# Mutating a nanobody against a DUF6922 domain-containing protein

Target, a DUF6922 domain-containing protein from Bacillota: MKKTIPERFKIYFWDVNIDEIDLEKHKRFVIERILNYGDHQALFWLKENYDETMIKEAVKKSRNLTRKTARFWQAYFNLSEEEMRCFTKF

Starting nanobody, numbered sequentially along the chain: EVQLVESGGGLVQAGGSLRLFCAASGFTIGDYDVAWLRQAPGKRREWVALIMIGGSTYYADSVKDRFTISRDNAKNTVSLQMNSLKPEDTAIYFCARQRGPGSALWGQGTQVTVSS

Modelled complex:
């Protein structure tokens, strides 16, 4: 059975075809979008669908986080700038 | 004042190509995820392509492998290269960025008409 994004969070995916989003295939995109724009309830849902290791890897390897989001999760996971692609060139 | 302006639309024969441009003023386009959407007569606006802040791109299944979204930070623009155009690609094309949760900044759109 295909998991879907709950109706109440579809406002964060206004710019894509929500029916084409697969939570496994597009996990990085879903994590990035919720980290950038989601509220507390969206973050809770994210943690129920992706374990903390997956979320931490997205924080470290994504170049798609806003500056605000990147700084928040840097502090949350106690990461150095060198560990995060948002703050390094490679 | 912040603004997006689309250009590059026109009439083209099926199988042809067009390149659309989305110019930003009042903000740096590379600081936002930017999407192209389109609306055909009598239909709901549908998503076409997305370029994220870090350069990752995503496409609707209907345009995948035919359309390419890209960004030119020096010109403060996002573009959409449309190849192998079909009559069903006929629509007004809009670019948009996020303005807030559930809210977007839109351009006025540019008409693309693909004749058979």
């Amino acid at each position: 059975m295909k998991k879907t994004i709950p109706e109440r969070f579809k406002i964060y995916f206004w710019d894509v075809n929500i029916d084409e989003i697969d939570l496994e295939k597009h996990k990085r995109f879903v994590i990035e979008r919720i980290l950038n724009y989601g509220d507390h309830q969206a973050l809770f849902w994210l943690k129920e669908n992706y374990d903390e290791t997956m979320i931490k890897e997205a924080v470290k390897k994504s170049r798609n986080l806003t500056r605000k989001t990147a700084r928040f999760w840097q502090a949350y996971f106690n990461l150095s700038e060198e560990e995060m692609r948002c703050f390094t060139k490679f | 004042e912040v603004q997006l302006v689309e250009s590059g639309g026109g009439l083209v024969q099926a199988g042809g190509s067009l390149r659309l441009f989305c110019a930003a003023s009042g903000f740096t386009i590379g600081d936002y995820d930017v999407a192209w959407l389109r609306q055909a007569p009598g239909k709901r606006r549908e998503w076409v392509a997305l370029i994220m802040i870090g350069g990752s791109t995503y496409y609707a299944d209907s345009v995948k492998d035919r359309f390419t979204i890209s960004r030119d930070n020096a010109k403060n623009t996002v573009s959409l290269q449309m190849n192998s155009l079909k009559p069903e690609d006929t629509a007004i094309y809009f670019c948009a960025r996020q303005r807030g949760p559930g809210s977007a900044l839109w351009g006025q759109g540019t008409q693309v008409t693909v004749s058979s």

All structures and effects on binding described here are computational predictions rather than measurements.

## L50A and M52N

The variant carrying L50A and M52N ranks lower than the starting design, which remains the template. Both positions lie in CDR2, where Leu50 and Met52 rest against the target's helical Phe29, and Met52 also meets its Asn64. The variant cannot be placed reliably, perhaps because small alanine and polar asparagine cover the aromatic ring poorly.

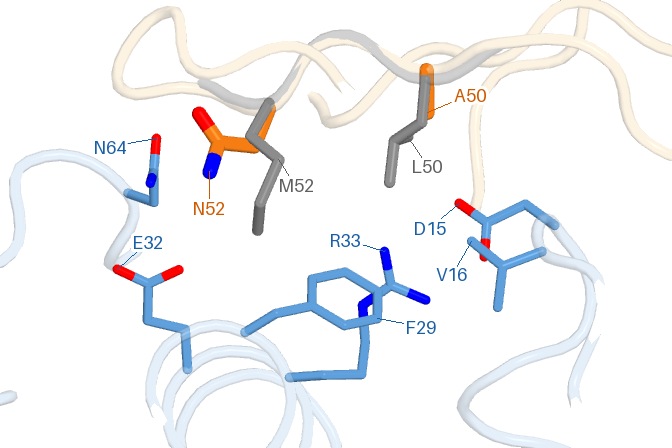
L50A and M52N overlaid on the template's pose near target Phe29 and Asn64, with old side chains gray, new ones orange and target residues blue. These views use one predicted model apiece and draw its polar contacts as dashes; the text goes by what most predictions agree on, which may be fewer bonds.

## L50Y and A96D

Together, L50Y and A96D are expected to hurt binding and are dropped. Leu50 contacts target Phe29, while Ala96 in CDR3 lies against the target's loop residue Trp14. No convincing complex emerges. Tyrosine may be too bulky, or aspartate may bring an unpaired charge against the tryptophan.

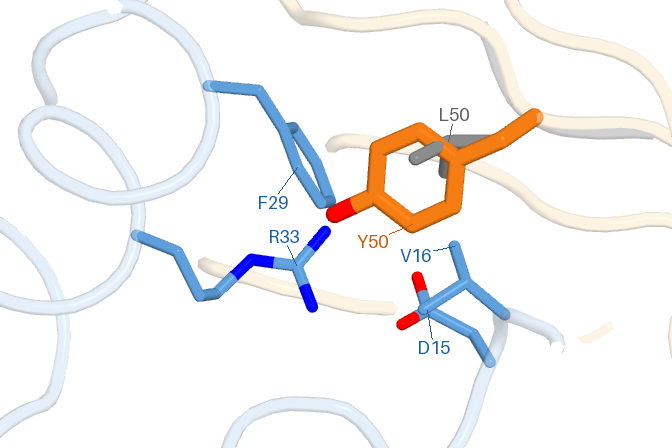
L50Y overlaid on the template's pose near target Asp15, Val16, Phe29 and Arg33.

## Q98R and G100S

The CDR3 mutations Q98R and G100S are predicted to be neutral, so the template stands. Gln98 hydrogen-bonds to target Trp14 and packs against both Trp14 and Tyr37; arginine retains only the Tyr37 contact. Neither residue at position 100 engages the target consistently. Backbone hydrogen bonds to target Arg63 and Glu20 also disappear, without evident cost.

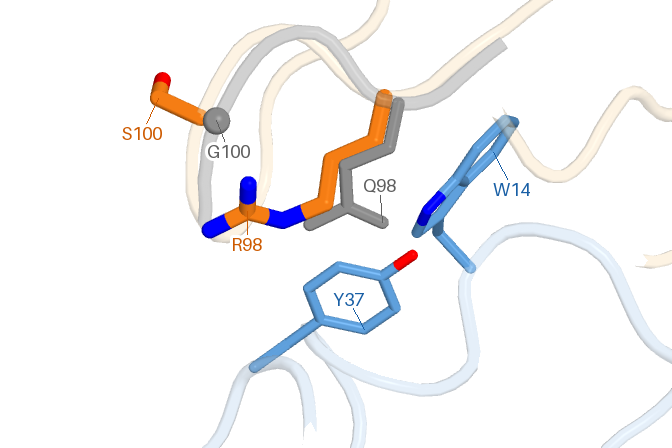
Q98R and G100S with target Trp14 and Tyr37.

## M52D and G54D

Combining M52D with G54D in CDR2 gives a lower-ranking variant, which is discarded. Met52 lies against target Phe29 and Asn64, and the backbone of Gly54 hydrogen-bonds to the target's loop residues Arg63 and Asn64. The new binding mode is uncertain. Aspartate plausibly suits neither a hydrophobic contact nor such a close backbone approach.

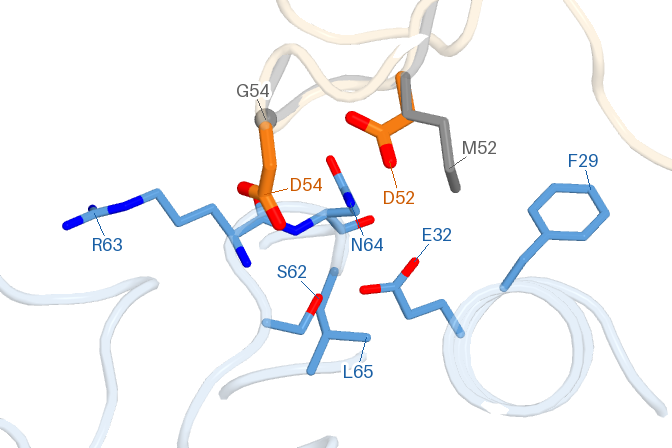
G54D and M52D overlaid on the template's pose near target Phe29, Glu32, Arg63 and Asn64.

## G54I and R97K

G54I with R97K is predicted to be deleterious and is not kept. Arg97 in CDR3 only grazes target Trp14, whereas Gly54 bonds to the Arg63–Asn64 loop. With no dependable pose, the cause is open, though branched isoleucine could obstruct an approach that glycine permits.

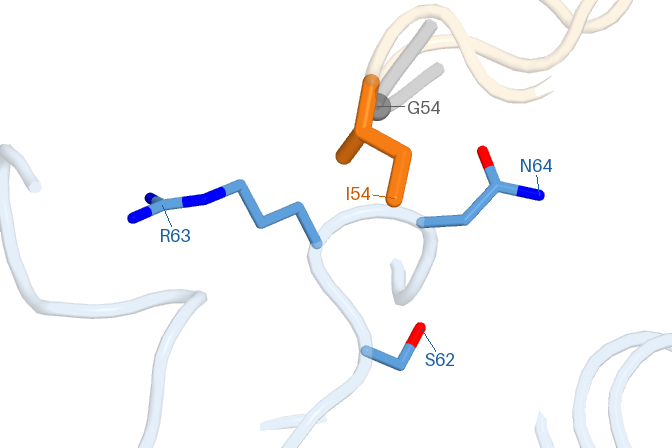
G54I with target Ser62, Arg63 and Asn64.

## D33S

On its own, D33S is expected to make a weaker binder, and the template is unchanged. The nanobody's Asp33, in CDR1, forms a salt bridge with the target's helical Arg33. Short, neutral serine cannot supply that charge pair, which probably explains why the variant finds no settled position.

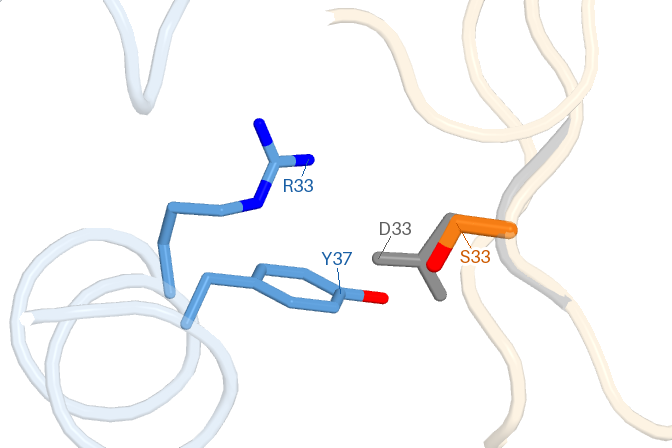
D33S overlaid on the template's pose near target Arg33 and Tyr37.

## M52L

The single mutation M52L ranks higher and becomes the template. Leucine contacts the same target residues as methionine, Phe29 and Asn64, so no new partner explains the gain. A branched, less flexible hydrophobic side chain may simply fit this spot better.

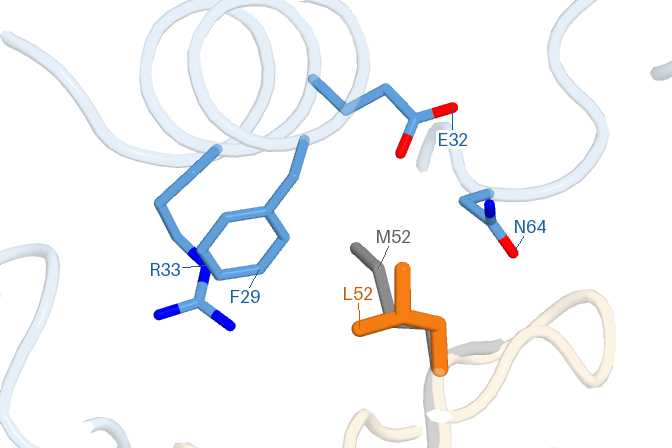
M52L with target Phe29, Glu32, Arg33 and Asn64.

## L52S and G100D

L52S paired with G100D ranks far lower and is abandoned. Leu52 covers target Phe29 and Asn64, while Gly100 has no stable partner. The variant lacks a credible pose. Lost hydrophobic packing at 52 is the likelier cause, although the added CDR3 charge may contribute.

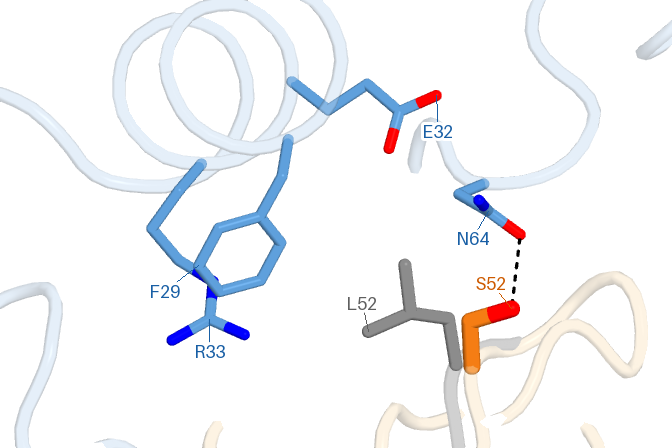
L52S with target Phe29, Glu32, Arg33 and Asn64.

## I53L and Q98R

I53L and Q98R are jointly predicted to be beneficial, and both enter the template. In CDR2, Ile53 touches target Asn64 and Thr66; leucine keeps only Asn64. Arg98 preserves packing on target Trp14 and Tyr37 and trades glutamine's hydrogen bond with Trp14 for one to the target's Tyr12 backbone.

That bond may offset two new like-charge approaches: Arg98 near target Arg33, and the nanobody's Asp33 near target Asp15. Since Q98R was neutral alongside G100S, arginine cannot take sole credit.

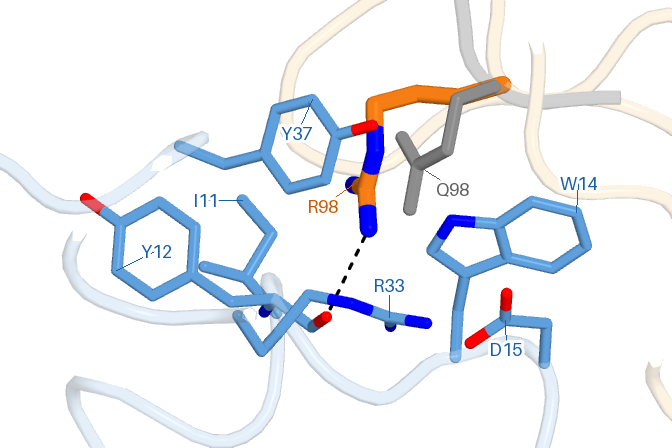
Q98R with target Tyr12, Trp14, Arg33 and Tyr37.

## L52A and S56K

A much weaker binder is expected from L52A with S56K, so neither is retained. Leu52 packs against target Phe29 and Asn64, and Ser56, also in CDR2, hydrogen-bonds to that asparagine. The complex becomes poorly defined, perhaps because alanine leaves a gap and lysine is too long to reproduce serine's bond.

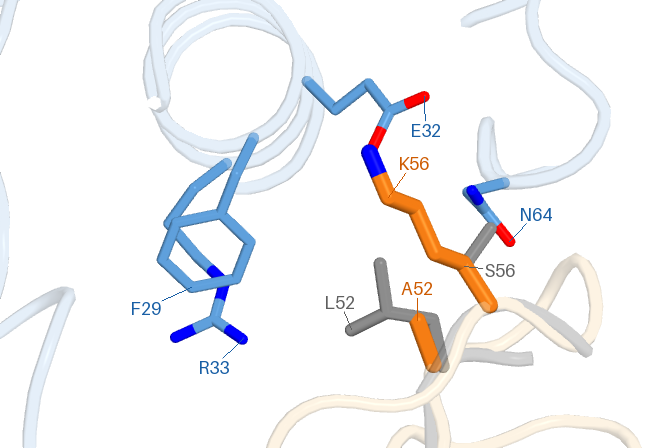
L52A and S56K overlaid on the template's pose near target Phe29 and Asn64.

## S56Y

S56Y alone is predicted to be strongly deleterious and is set aside. Tyrosine has a hydroxyl, like the serine that bonds to target Asn64, but carries it at the far end of a large ring. No reliable pose results, suggesting that this site needs a compact side chain.

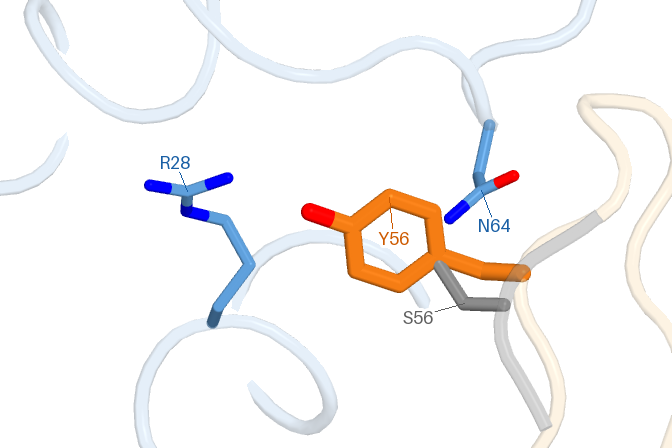
S56Y with target Arg28 and Asn64.

## A35Y and R97F

Introducing A35Y and R97F is expected to hurt greatly, and the template stays. Ala35 in CDR1 just brushes target Asp15, as Arg97 does target Trp14. The variant's placement is unresolved. Light contact need not mean spare room, and either ring could crowd the interface or disturb the nanobody itself.

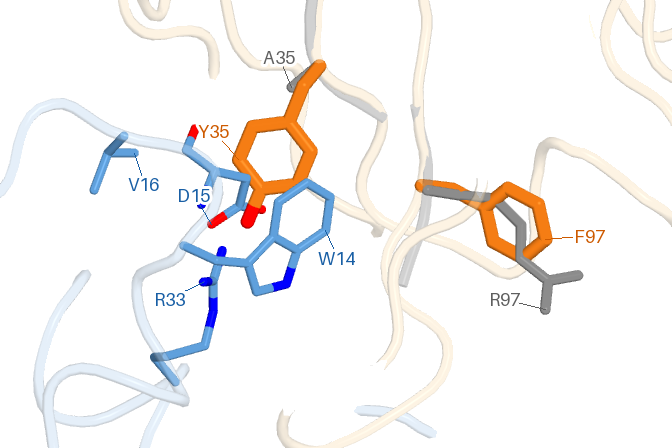
A35Y and R97F overlaid on the template's pose near target Trp14 and Asp15.

## L53F and G55L

The CDR2 pair L53F and G55L ranks lower and is not adopted. Phe53 extends leucine's contact with target Asn64 to Leu65 and Thr66, while Leu55, like glycine, only skims Asn64. The nanobody's Tyr58 also gains contact with target His26.

However, Arg98 loses its bond to target Tyr12 and its packing on Tyr37, though it escapes the like charge of Arg33. Framework Lys64 also nears target Lys25. The extra bulk may shift the nanobody, gaining contacts at CDR3's expense.

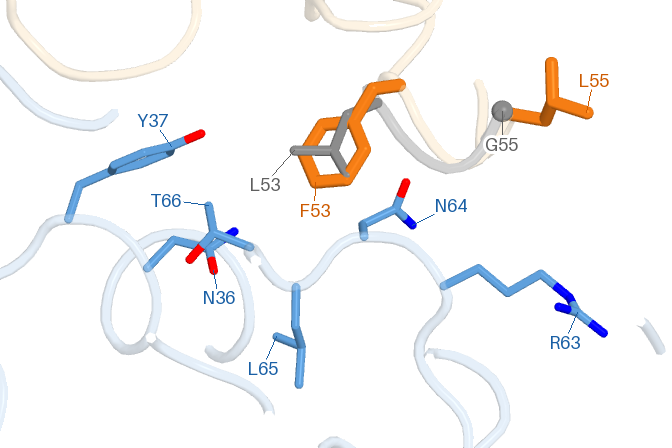
L53F and G55L with target Arg63, Asn64, Leu65 and Thr66.

## A35G and Y59P

With A35G and Y59P, the ranking is essentially unchanged, and so is the template. Ala35 loses its marginal contact with target Asp15, and Tyr59 in CDR2 loses its own with target Glu20. Framework Trp47 now reaches Glu20, and the nanobody's Asp33 is no longer close to Asp15. These small changes may balance out.

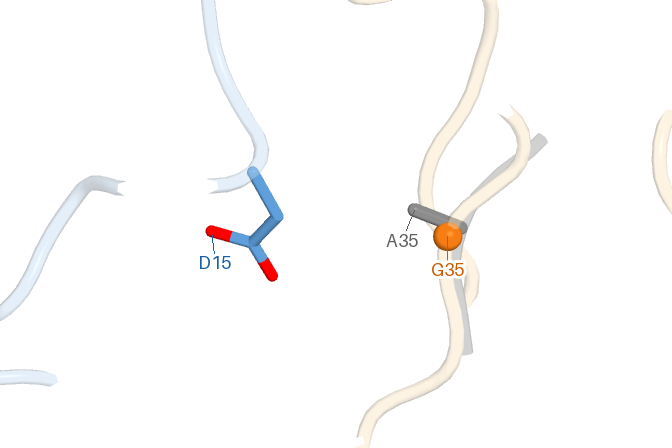
A35G with target Asp15.

## L52R and R98Q

L52R with the reversion R98Q is expected to bind far more weakly and is rejected. Arg52 keeps leucine's contacts with target Phe29 and Asn64 and adds a salt bridge to target Glu32, but sits near the positive Arg33. Gln98 still packs on target Trp14 and Tyr37, bonding to Trp14 instead of Tyr12.

Meanwhile, Leu50 and Tyr58 lose contact with target Phe29, and Ser56 loses its bond to Asn64. The salt bridge apparently cannot repay this disruption of CDR2.

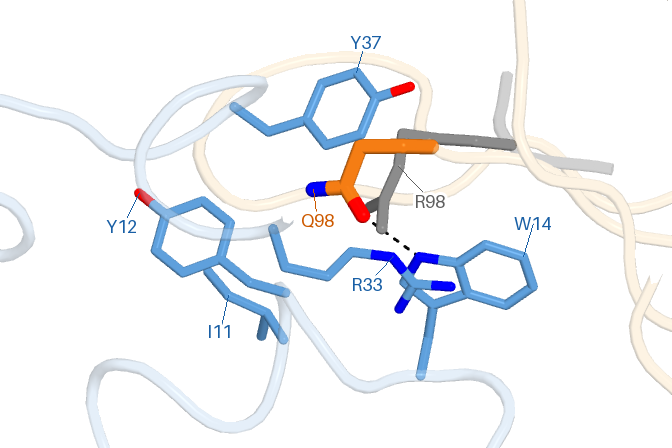
R98Q with target Tyr12, Trp14, Arg33 and Tyr37.

## A35S and A104I

The variant with A35S and A104I ranks far higher and takes over as the template. Where alanine hardly reached target Asp15, Ser35 hydrogen-bonds to it and packs against both Asp15 and Trp14. In CDR3, Ile104 maintains alanine's contact with Trp14, offering a larger hydrophobic surface.

The nanobody's Asp33 no longer sits close to Asp15, while Trp47 loses its bond to the Asp15 backbone and its contact with target Asn17. Either mutation, or both, could drive the gain.

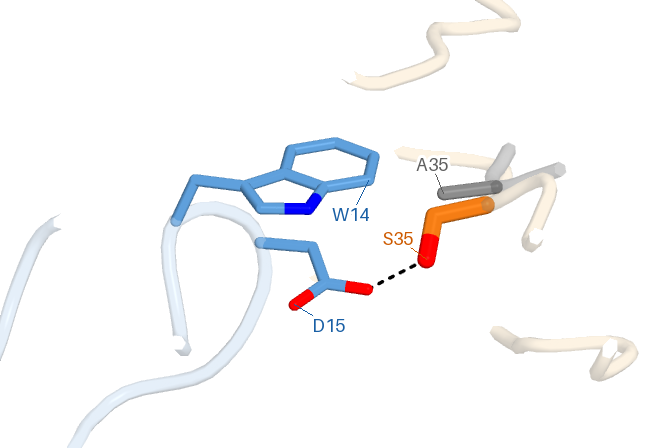
A35S with target Trp14 and Asp15.

## Y58L

By itself, Y58L is predicted to be strongly deleterious, leaving the template as it is. Both tyrosine and leucine at this CDR2 position lie against target Phe29, so the contacts do not explain the drop.

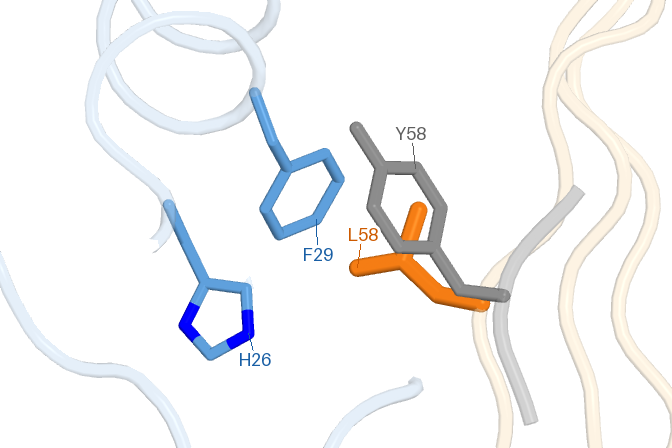
Y58L with target His26 and Phe29.

## R98Q and I104F

R98Q combined with I104F ranks far lower and goes no further. In the template, Arg98 rests on target Trp14 and Tyr37, and Ile104 on Trp14. No trustworthy pose is found. Glutamine was accommodated in earlier templates, so an oversized Phe104 is a reasonable suspect, though it is not tested alone.

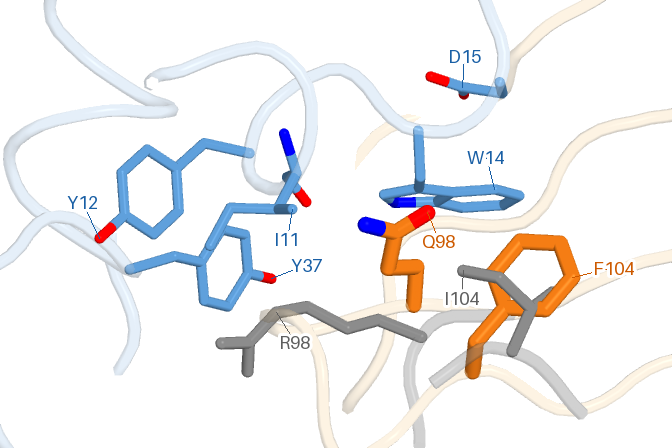
R98Q and I104F overlaid on the template's pose near target Trp14 and Tyr37.

## D33E and Y58L

Together, D33E and Y58L are expected to help, and both are kept. Glu33 preserves aspartate's salt bridge with target Arg33 and, being one methylene longer, also packs against Arg33 and Tyr37. Leu58 stays on target Phe29. Elsewhere, Trp47 regains target Asn17, and the backbone hydrogen bonds from Gly54 to target Arg63 and framework Asp61 to target Glu20 return.

Because Y58L alone ranks far lower on the same template, D33E accounts for the reversal, perhaps by reseating the nanobody. Glu33 with Tyr58 remains untested.

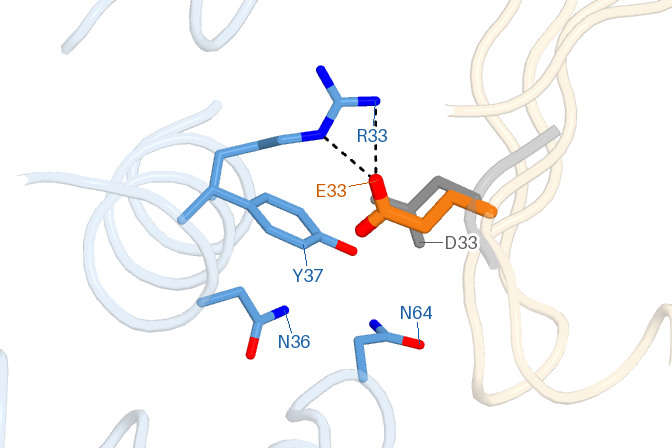
D33E with target Arg33, Asn36, Tyr37 and Asn64.

## The design with D33E, A35S, M52L, I53L, Y58L, Q98R and A104I

This last template is the best overall, ranking far above the start with a confidently predicted interface.

Final sequence: EVQLVESGGGLVQAGGSLRLFCAASGFTIGDYEVSWLRQAPGKRREWVALILLGGSTLYADSVKDRFTISRDNAKNTVSLQMNSLKPEDTAIYFCARRRGPGSILWGQGTQVTVSS

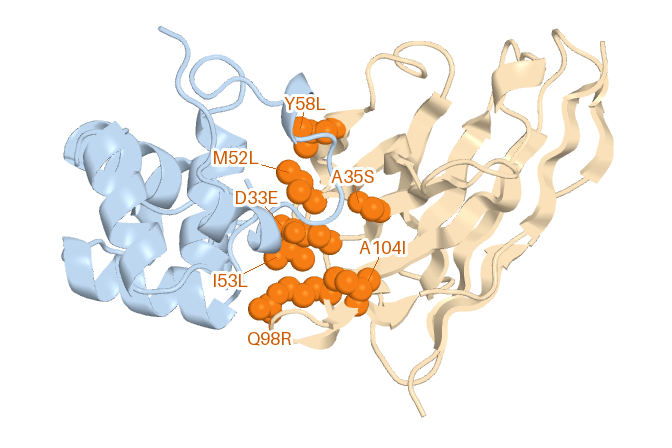
The whole final complex, with the target pale blue, the nanobody pale orange and side chains that differ from the start as orange spheres.

## What the predictions favor

On the target's helical surface, the predictions favor an acid at nanobody position 33, paired with target Arg33; glutamate outranks aspartate when Leu58 is present. Target Phe29 is covered by hydrophobic residues at 50, 52 and 58. Leucine is preferred at 52, but at 58 it succeeds only alongside Glu33. Arg98 rests on target Tyr37.

At the target's Trp14–Asn17 loop, the favored combination is a small hydrogen-bonding Ser35 for Asp15, aliphatic Ala96 and Ile104 for Trp14, and framework Trp47 along Asp15 to Asn17. At its Arg63–Thr66 loop, Leu53 provides packing, while Gly54 and Ser56 supply close hydrogen bonds.

The predictions disfavor removing the charge at 33 or putting a large ring at 56. Evidence from paired mutations also argues, less firmly, against small, polar or charged residues at 52, replacing Gly54, charge at 96, and aromatic bulk at 35, 50, 53, 97 or 104. An added contact appears worthwhile only when the nanobody can still engage Phe29, Arg33 and both target loops together.